Student: The target is the Lcl C-terminal domain-containing protein from Burkholderiales, with this sequence: MNTSAQESPAQSAPPRLTVSEDGTLVIDKRSKVAWARCVEGTQWNGKTCAGLPLLFDRTEALAAASARSKAESVAWRVPRANELRHLVNKRGVPPGVDLTLFPAAPGTWHWSSSTRIRSGTVNAYNYGNTMQGSSGGPSSQLGSFKLGWAVDMTTGEASGDVAKSSRLPVRLIRSYE
The binder starts from this sequence: QHNYRIYRVRLLLIYEDGSVVPEEVEVPVPEDENPSDKEFELYLSDAIHDRAEEFKVLGLEDVPGLSVRIIN

Modelled complex:
């Protein structure tokens, strides 16, 4: 009866995510942040996140964080894409976020605050001239102003090719000490 | 507790006023991940934003107040 329960105890790391006493936050102590337990448009009712998620374009998502910050005097923000990705257990059954932590969580794409970067394989000789004294950088610059990063909350896939006009759910995050 | 692979990325910060500042940024990526080029861009974006005051990153929108170019 030497059970395997003793064979690989965690290195005694505390649980990464815990629910706040009032049930409204999911706290990540390691990262010193707390997630809203419910996506915007829904509210914790003591048992679940009740209501219908609001859908926002990207500008509205950023404004929602600002509005909530003012209303609550707490710095709420739209999460970065990697923060959202790290909530997803891609190999879970079912895959997605932990529904015990995030009841009724939508499994659809969510907005992030991550920034598109014009990185890549630019020829430094030609690009330097174009950017410093010449008008007209690459045409792709125009397209990137219309696109933002979102995360599929079932698969954890991130895409930077999502039109900013798309209407998606938002889960806010705040600092937490 | 977590193991990270550190990538050193040389880049140009290109500001709207035309100034160009070379920088080197350490980009931590969890060792158990093999990010695609697009996924790596997110880690690079995070690393740049973590040093936003130092880099004088203008605006939170994807407006060309700052352009970033990898020069490795």
């Amino acid at each position: 009866m030497n059970t395997s329960a003793q064979e690989s105890p965690a290195q005694s790391a505390p649980p990464r995510l815990t629910v706040s006493e009032d049930g409204t936050l999911v706290i990540d102590k390691r990262s010193k942040v707390a997630w809203a337990r419910c996506v915007e448009g829904t509210q914790w009712n003591g048992k679940t996140c009740a209501g219908l998620p609001l859908l926002f374009d990207r500008t509205e998502a950023l404004a929602a964080a600002s509005a909530r910050s003012k209303a609550e005097s707490v710095a709420w923000r739209v999460p970065r894409a990697n923060e959202l990705r790290h909530l997803v257990n891609k190999r879970g059954v079912p895959p997605g976020v932990d529904l015990t932590l995030f009841p009724a969580a939508p499994g659809t794409w969510h907005w992030s605050s991550s920034t598109r970067i014009r990185s890549g394989t630019v020829n430094a000789y030609n690009y330097g001239n174009t950017m410093q004294g010449s008008s007209g950088g690459p045409s792709s610059q125009l397209g990137s102003f219309k696109l933002g990063w979102a995360v599929d909350m079932t698969t954890g896939e991130a895409s930077g090719d999502v039109a900013k006009s798309s209407r998606l759910p938002v889960r806010l995050i705040r600092s937490y000490e | 507790q977590h193991n990270y692979r550190i990538y050193r990325v040389r880049l140009l910060l290109i500001y709207e006023d035309g100034s160009v500042v070379p920088e080197e940024v350490e980009v931590p990526v969890p060792e158990d991940e093999n990010p695609s080029d697009k996924e790596f861009e997110l880690y690079l974006s995070d690393a740049i934003h973590d040093r936003a005051e130092e880099f004088k990153v203008l605006g939170l929108e994807d407006v060309p107040g700052l352009s970033v170019r990898i020069i490795n």
Everything said here about binding, structures and outcomes alike, comes from computer prediction, not from measurement. The first mutant carries E41A. E41 sits on the binder's first helix, where its side chain hydrogen-bonds to the backbone of target I117 and rests against I117 and W149. What does alanine do there?

Tutor: The E41A mutant is predicted to destabilize the complex, so the starting design remains the best design so far. Alanine's short, nonpolar side chain cannot make glutamate's hydrogen bond, which probably accounts for the loss. The model of the mutant is too uncertain to show which contacts replace the old ones.

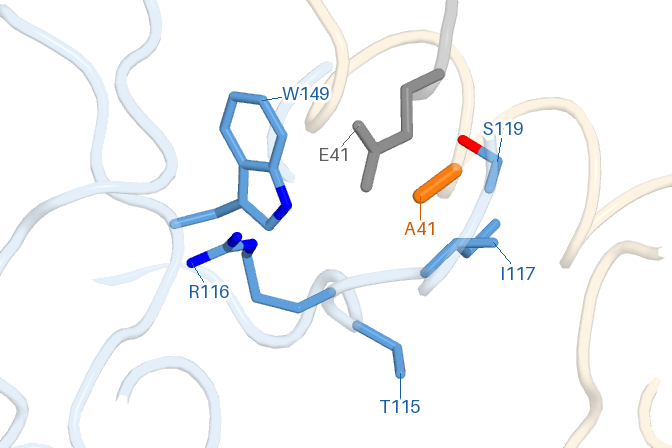
Close-up of E41A, with the old binder side chain in gray, the new one in orange and target residues T115, R116, I117, S119 and W149 in blue. The close-ups each come from a single predicted structure, whose polar contacts are dashed; a bond that most other predictions lack is treated as absent in the text.

Student: Next is L60K, in a binder loop. L60 makes only marginal contact with target T115. Does a long, charged side chain help at such a quiet spot?

Tutor: No, this change too is predicted to destabilize the complex, and the starting design stays in place. The contacts don't explain why: leucine was doing little at the interface, and the mutant's placement isn't modelled reliably.

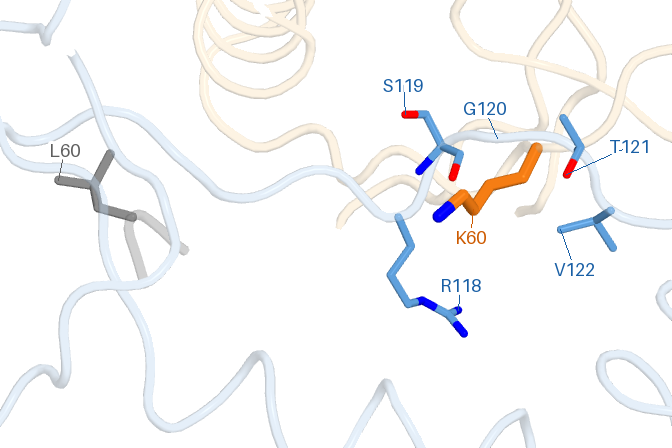
Close-up of L60K, with target residues R118, S119, G120, T121 and V122.

Student: The following mutant combines L58P and I70R. Binder L58 is in a loop and has no steady contact with the target. I70, on the third strand, sits against target S119.

Tutor: Together they are predicted to stabilize the complex strongly, and both are carried forward in the new best design so far. P58 still has no steady target contact, while the backbone of R70 now hydrogen-bonds with the backbone of target R118 and G120. The binder also shifts: K38 packs against W149, E41 gains a hydrogen bond to W149, and S45 gains one to the backbone of T115. In exchange, the salt bridge from E33 to R85 and the packing of Y43 on N82 disappear. The added hydrogen bonds may outweigh those losses, but the pair doesn't reveal which change matters more.

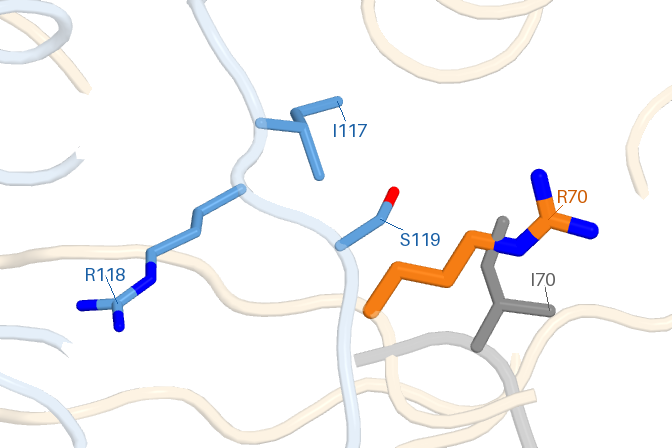
Close-up of I70R, with target residues I117, R118 and S119.

Student: Now S45T+E61D. S45, on the helix, packs on target T115 and hydrogen-bonds to its backbone. E61, on the third strand, lies near R58, L62, S113 and T115 without a firm contact. Both changes are conservative, so what happens?

Tutor: The pair is predicted to destabilize the complex and isn't kept. D61 does form a salt bridge with target R58, and T45 still packs on T115, but the hydrogen bond from position 45 is gone. So are those from E41 to W149 and from H49 to T115, and the backbone one between R70 and G120. One new salt bridge probably doesn't repay several lost hydrogen bonds, though neither change can be blamed alone.

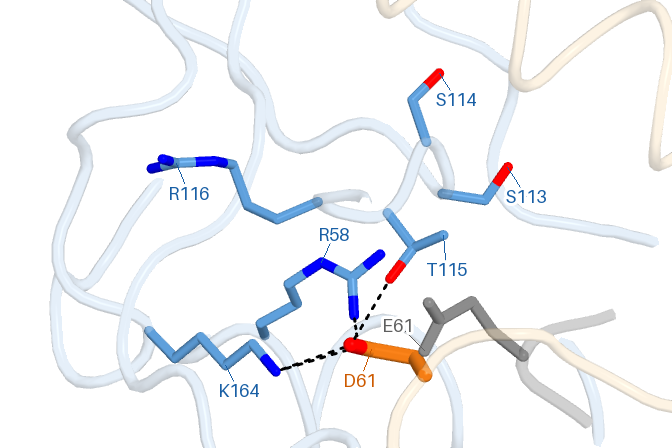
Close-up of E61D, with target residues R58, S113, S114, T115, R116 and K164.

Student: E61D appears again, this time with R69S. Binder R69, on the third strand, packs on target R118 and V122, yet its positive charge is close to that of R118. Would serine relieve the repulsion?

Tutor: It removes the like charge, but the mutant is still predicted to destabilize the complex, so the best design so far is unchanged. S69 only grazes R118 and no longer reaches V122, D61 comes near L62 alone, and S45 loses its packing on T115. Serine is probably too small to replace arginine's packing. E61D has now been part of two weaker mutants, but never by itself, so its own effect stays open.

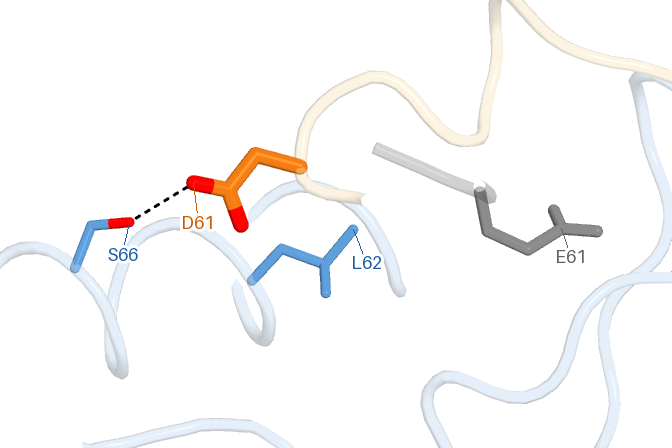
Close-up of E61D in the mutant that also carries R69S, with target residues L62 and S66.

Student: What about L42M+L44K? Both leucines are on the helix: L42 packs on target A81 and W149, and L44 on I117.

Tutor: This mutant is predicted to destabilize the complex strongly, and it is dropped. There is no dependable model of its interface. A plausible reason is that K44 sets a charge against nonpolar I117, but L42M may contribute as well.

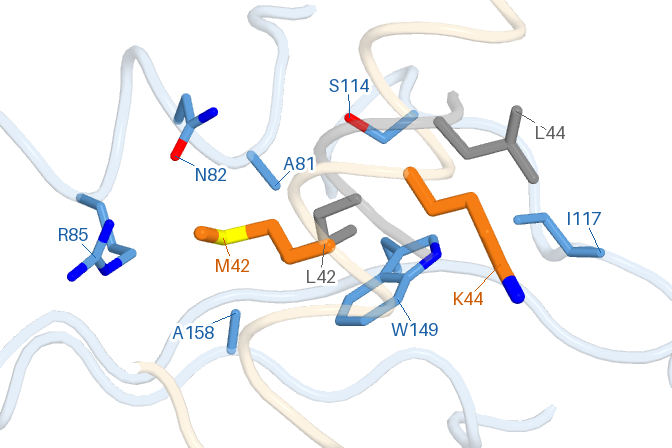
Close-up of L42M and L44K, with target residues A81, N82, R85, S114, I117, W149 and A158.

Student: Back to position 41, with E41Y. In the best design so far, E41 has a salt bridge with target R116, hydrogen bonds to W149 and the backbone of I117, and packing on all three. Can a large aromatic ring make up for that?

Tutor: Apparently not: the change is predicted to destabilize the complex strongly, and E41 stays. Y41 keeps just one firm contact, a hydrogen bond to target S119. The binder shifts, E61 gains packing on L62, and S45 and R69 lose theirs on T115 and R118. Tyrosine is neutral, so it can't pair with R116 as glutamate does, which fits the size of the drop.

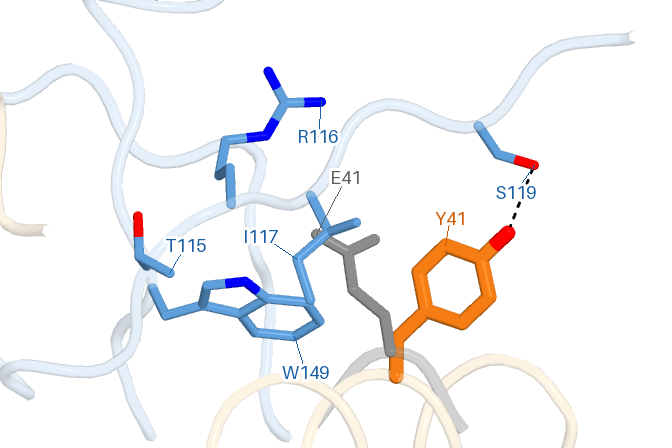
Close-up of E41Y, with target residues T115, R116, I117, S119 and W149.

Student: Another acid on the helix is D46, which forms a salt bridge with target R80 and a hydrogen bond to N82. D46Q keeps a polar side chain but removes the charge.

Tutor: That change is predicted to destabilize the complex strongly, so D46 is retained. The mutant's pose is unreliable, so its new contacts can't be read. Still, glutamine cannot form a salt bridge with R80, and losing that charge pairing is the likeliest reason.

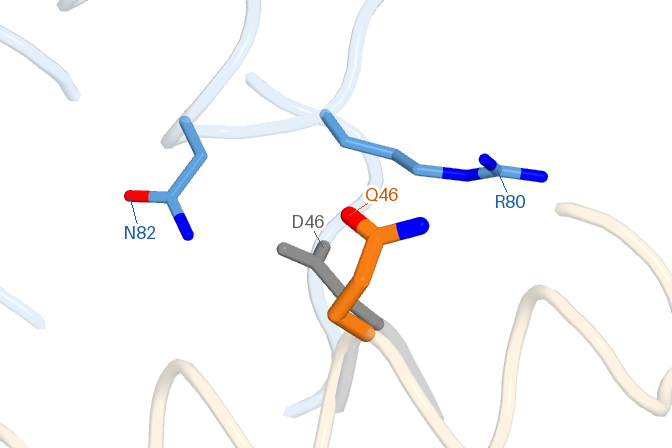
Close-up of D46Q, with target residues R80 and N82.

Student: Then Y15F+L42I. Binder Y15, on the first strand, has no steady target contact, and L42 packs on A81 and W149. Isoleucine is about as greasy as leucine, so is it a fair substitute?

Tutor: The pair is predicted to destabilize the complex strongly, and neither change is kept. The contacts don't explain it. I42 still packs on A81 and W149 and adds N82, Y43 and D46 gain packing on N82 and R80, and H49 merely trades a hydrogen bond to T115 for one to R80. F15, like Y15, has no steady target contact.

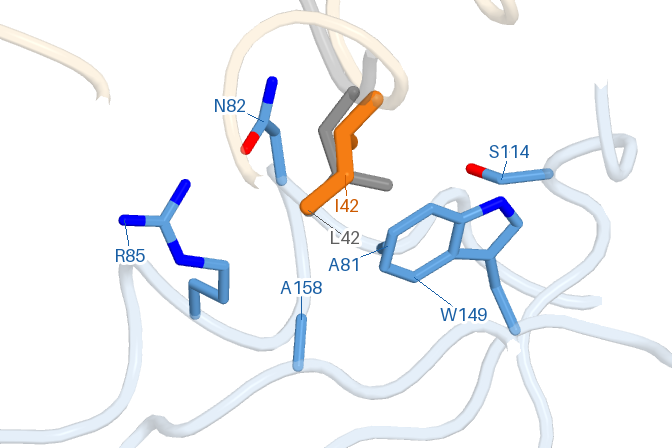
Close-up of L42I, with target residues A81, N82, R85, S114, W149 and A158.

Student: L42F+R70E puts an aromatic ring at position 42 and reverses the charge at position 70, where the binder's backbone pairs with R118 and G120.

Tutor: It is predicted to destabilize the complex strongly, leaving the best design so far as it was. No trustworthy pose comes with it. Phenylalanine is bulkier than leucine and may fit poorly beside A81 and W149, but the effect can't be divided between the two changes.

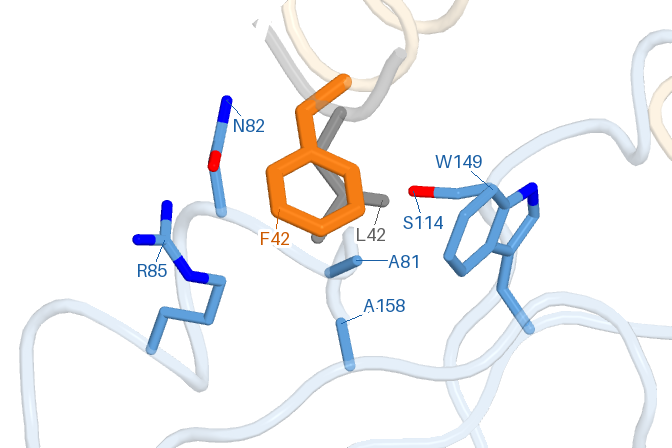
Close-up of L42F, with target residues A81, N82, R85, S114, W149 and A158.

Student: P64V is a single change on the third strand. In the current model, P64 has no steady contact with the target.

Tutor: Valine is predicted to stabilize the complex strongly, and P64V joins the best design so far. V64 packs on target R118, and the binder shifts. D62 gains a salt bridge with R118, V63 packs on T115, and L42 reaches N82. The costs are L12's packing on V122 and V68's contacts with I117 and R118. The new charge pair between D62 and R118 probably helps outweigh them.

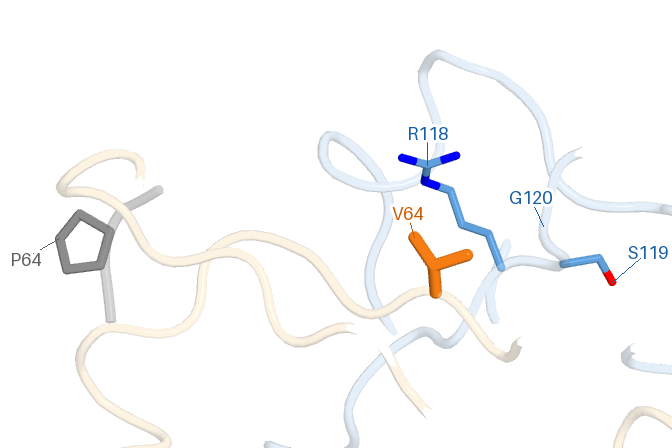
Close-up of P64V, with target residues R118, S119 and G120.

Student: The next mutant has L44Y+D46W, two large aromatics on the helix. They replace the leucine that packs on I117 and the aspartate that bridges to R80.

Tutor: Together they are predicted to destabilize the complex strongly, and both are rejected. The pose is again unreliable. Tryptophan has no charge to offer R80, which agrees with the result for D46Q, but L44Y could also be harmful.

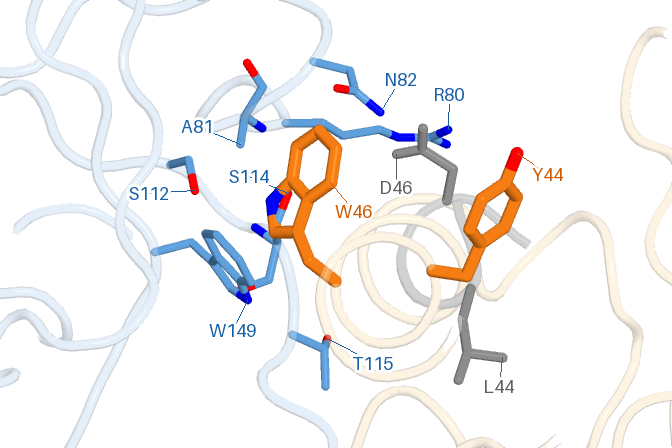
Close-up of D46W and L44Y, with target residues R80, A81, N82, S112, S114, T115 and W149.

Student: E41A returns, now with D62P. E41 still contacts R116, I117 and W149, while D62, on the third strand, packs on target R118 and F145 and has the salt bridge with R118.

Tutor: This mutant is predicted to destabilize the complex strongly, so both acids stay. A41 keeps only its packing on I117, and P62 only brushes T115 and F145. The shifted pose also loses D46's salt bridge with R80 and I48's packing on I117. Small gains by I14 on Q141, E16 on F145 and L42 on R85 don't make up for this. Removing two negative charges that face arginines is the likely reason, with the shares unknown.

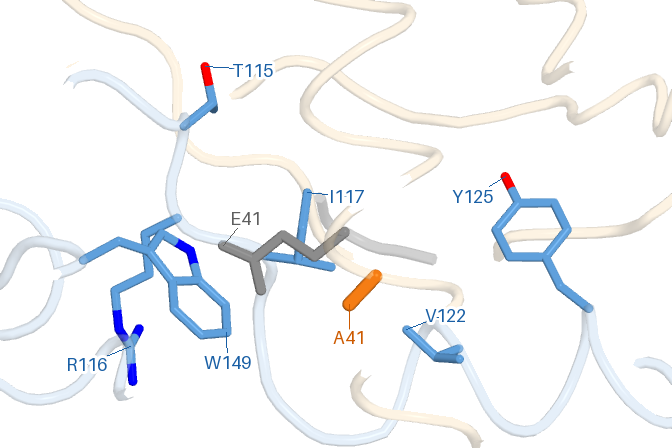
Close-up of E41A in the mutant that also carries D62P, with target residues T115, R116, I117, V122, Y125 and W149.

Student: D62E+S67Y keeps the acid at position 62 but lengthens it. S67, on the same strand, is only marginally near target Y125.

Tutor: The pair is predicted to leave the stability of the complex about the same, so the best design so far stands. E62 retains the salt bridge with R118 and the packing on R118 and F145, and Y67 has no steady target contact. Keeping the negative charge probably matters more here than the length of the side chain.

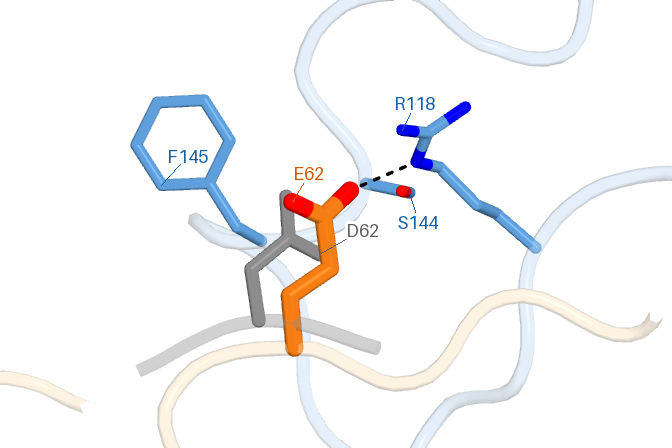
Close-up of D62E, with target residues R118, S144 and F145.

Student: P58L+V64P restores the starting residues at two positions. P58 has no steady target contact, and V64 packs on R118.

Tutor: The double reversal is predicted to destabilize the complex strongly, so P58 and V64 remain. P64 loses the contact with R118, and L58 only skims R116 and F145. Packing also disappears between K38 and W149, E41 and R116, and L42 and N82. The loss fits the gain seen when P64V was made alone. What P58L adds is unclear.

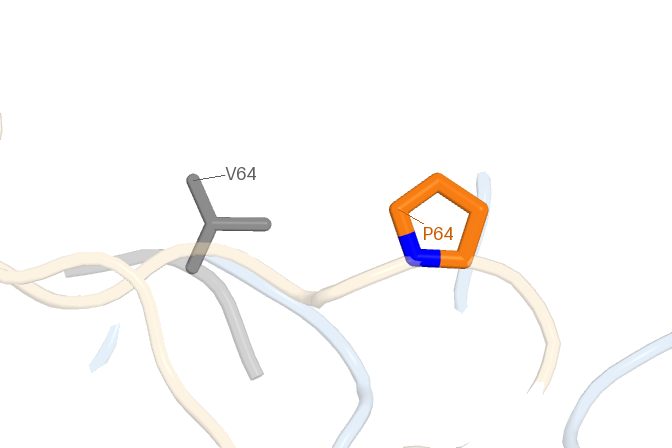
Close-up of V64P, where no target residue is close enough to be drawn.

Student: And G65R? G65, on the third strand, hydrogen-bonds through its backbone with the backbone of target R118 and G120.

Tutor: This change is predicted to make little difference to the stability of the complex, and G65 is kept. The binder shifts, but R65 preserves both backbone hydrogen bonds. They don't depend on the side chain, which may be why such a large substitution is tolerated.

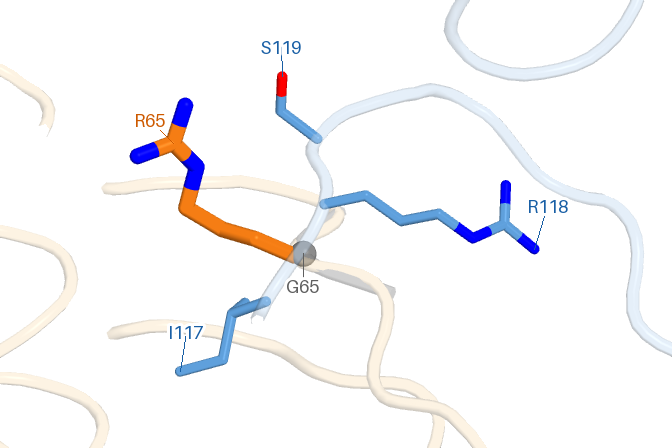
Close-up of G65R, with target residues I117, R118 and S119.

Student: So which design comes out on top?

Tutor: The one carrying L58P, P64V and I70R, predicted to form a far more stable complex than the start: QHNYRIYRVRLLLIYEDGSVVPEEVEVPVPEDENPSDKEFELYLSDAIHDRAEEFKVPGLEDVVGLSVRRIN

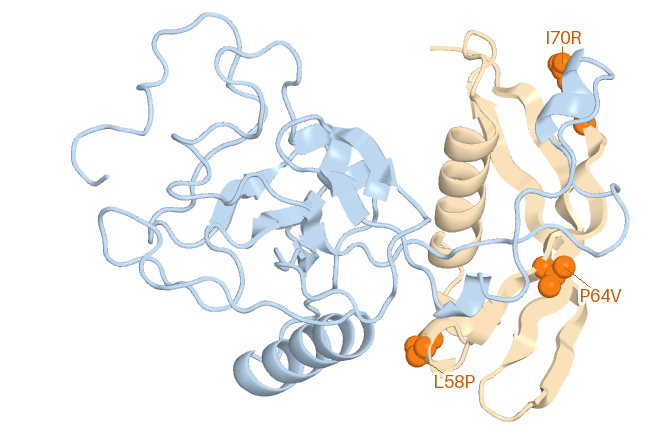
The whole final complex, with the target in pale blue, the binder in pale orange and the side chains that differ from the start as orange spheres.

Student: What, then, does this target want from a binder?

Tutor: The predictions favor acids on the binder facing the target's arginines. E41 meets R116 while also bonding to I117 and W149, and both alanine and tyrosine fail there on their own. D46 meets R80, and even neutral glutamine is costly. D62 meets R118, where glutamate seems an acceptable substitute, though it was tried only alongside S67Y.

Between those charges, the helix needs nonpolar side chains: L42 against A81 and W149, and L44 against I117. Methionine, isoleucine and phenylalanine at 42, and lysine and tyrosine at 44, all appear in much weaker mutants, but always with a second change, so the preference for leucine is likely rather than proven. S45 suits its place by T115, with the same caution about threonine.

On the third strand, valine is favored over proline at 64, and the backbone at 65 and 70 pairs with R118 and G120. Proline at 58 and arginine at 70 arrived together, so their separate worth is unknown. What to avoid is clearest at the acids: don't neutralize E41 or D46. Lysine at 60 is also disfavored, for reasons the contacts don't show.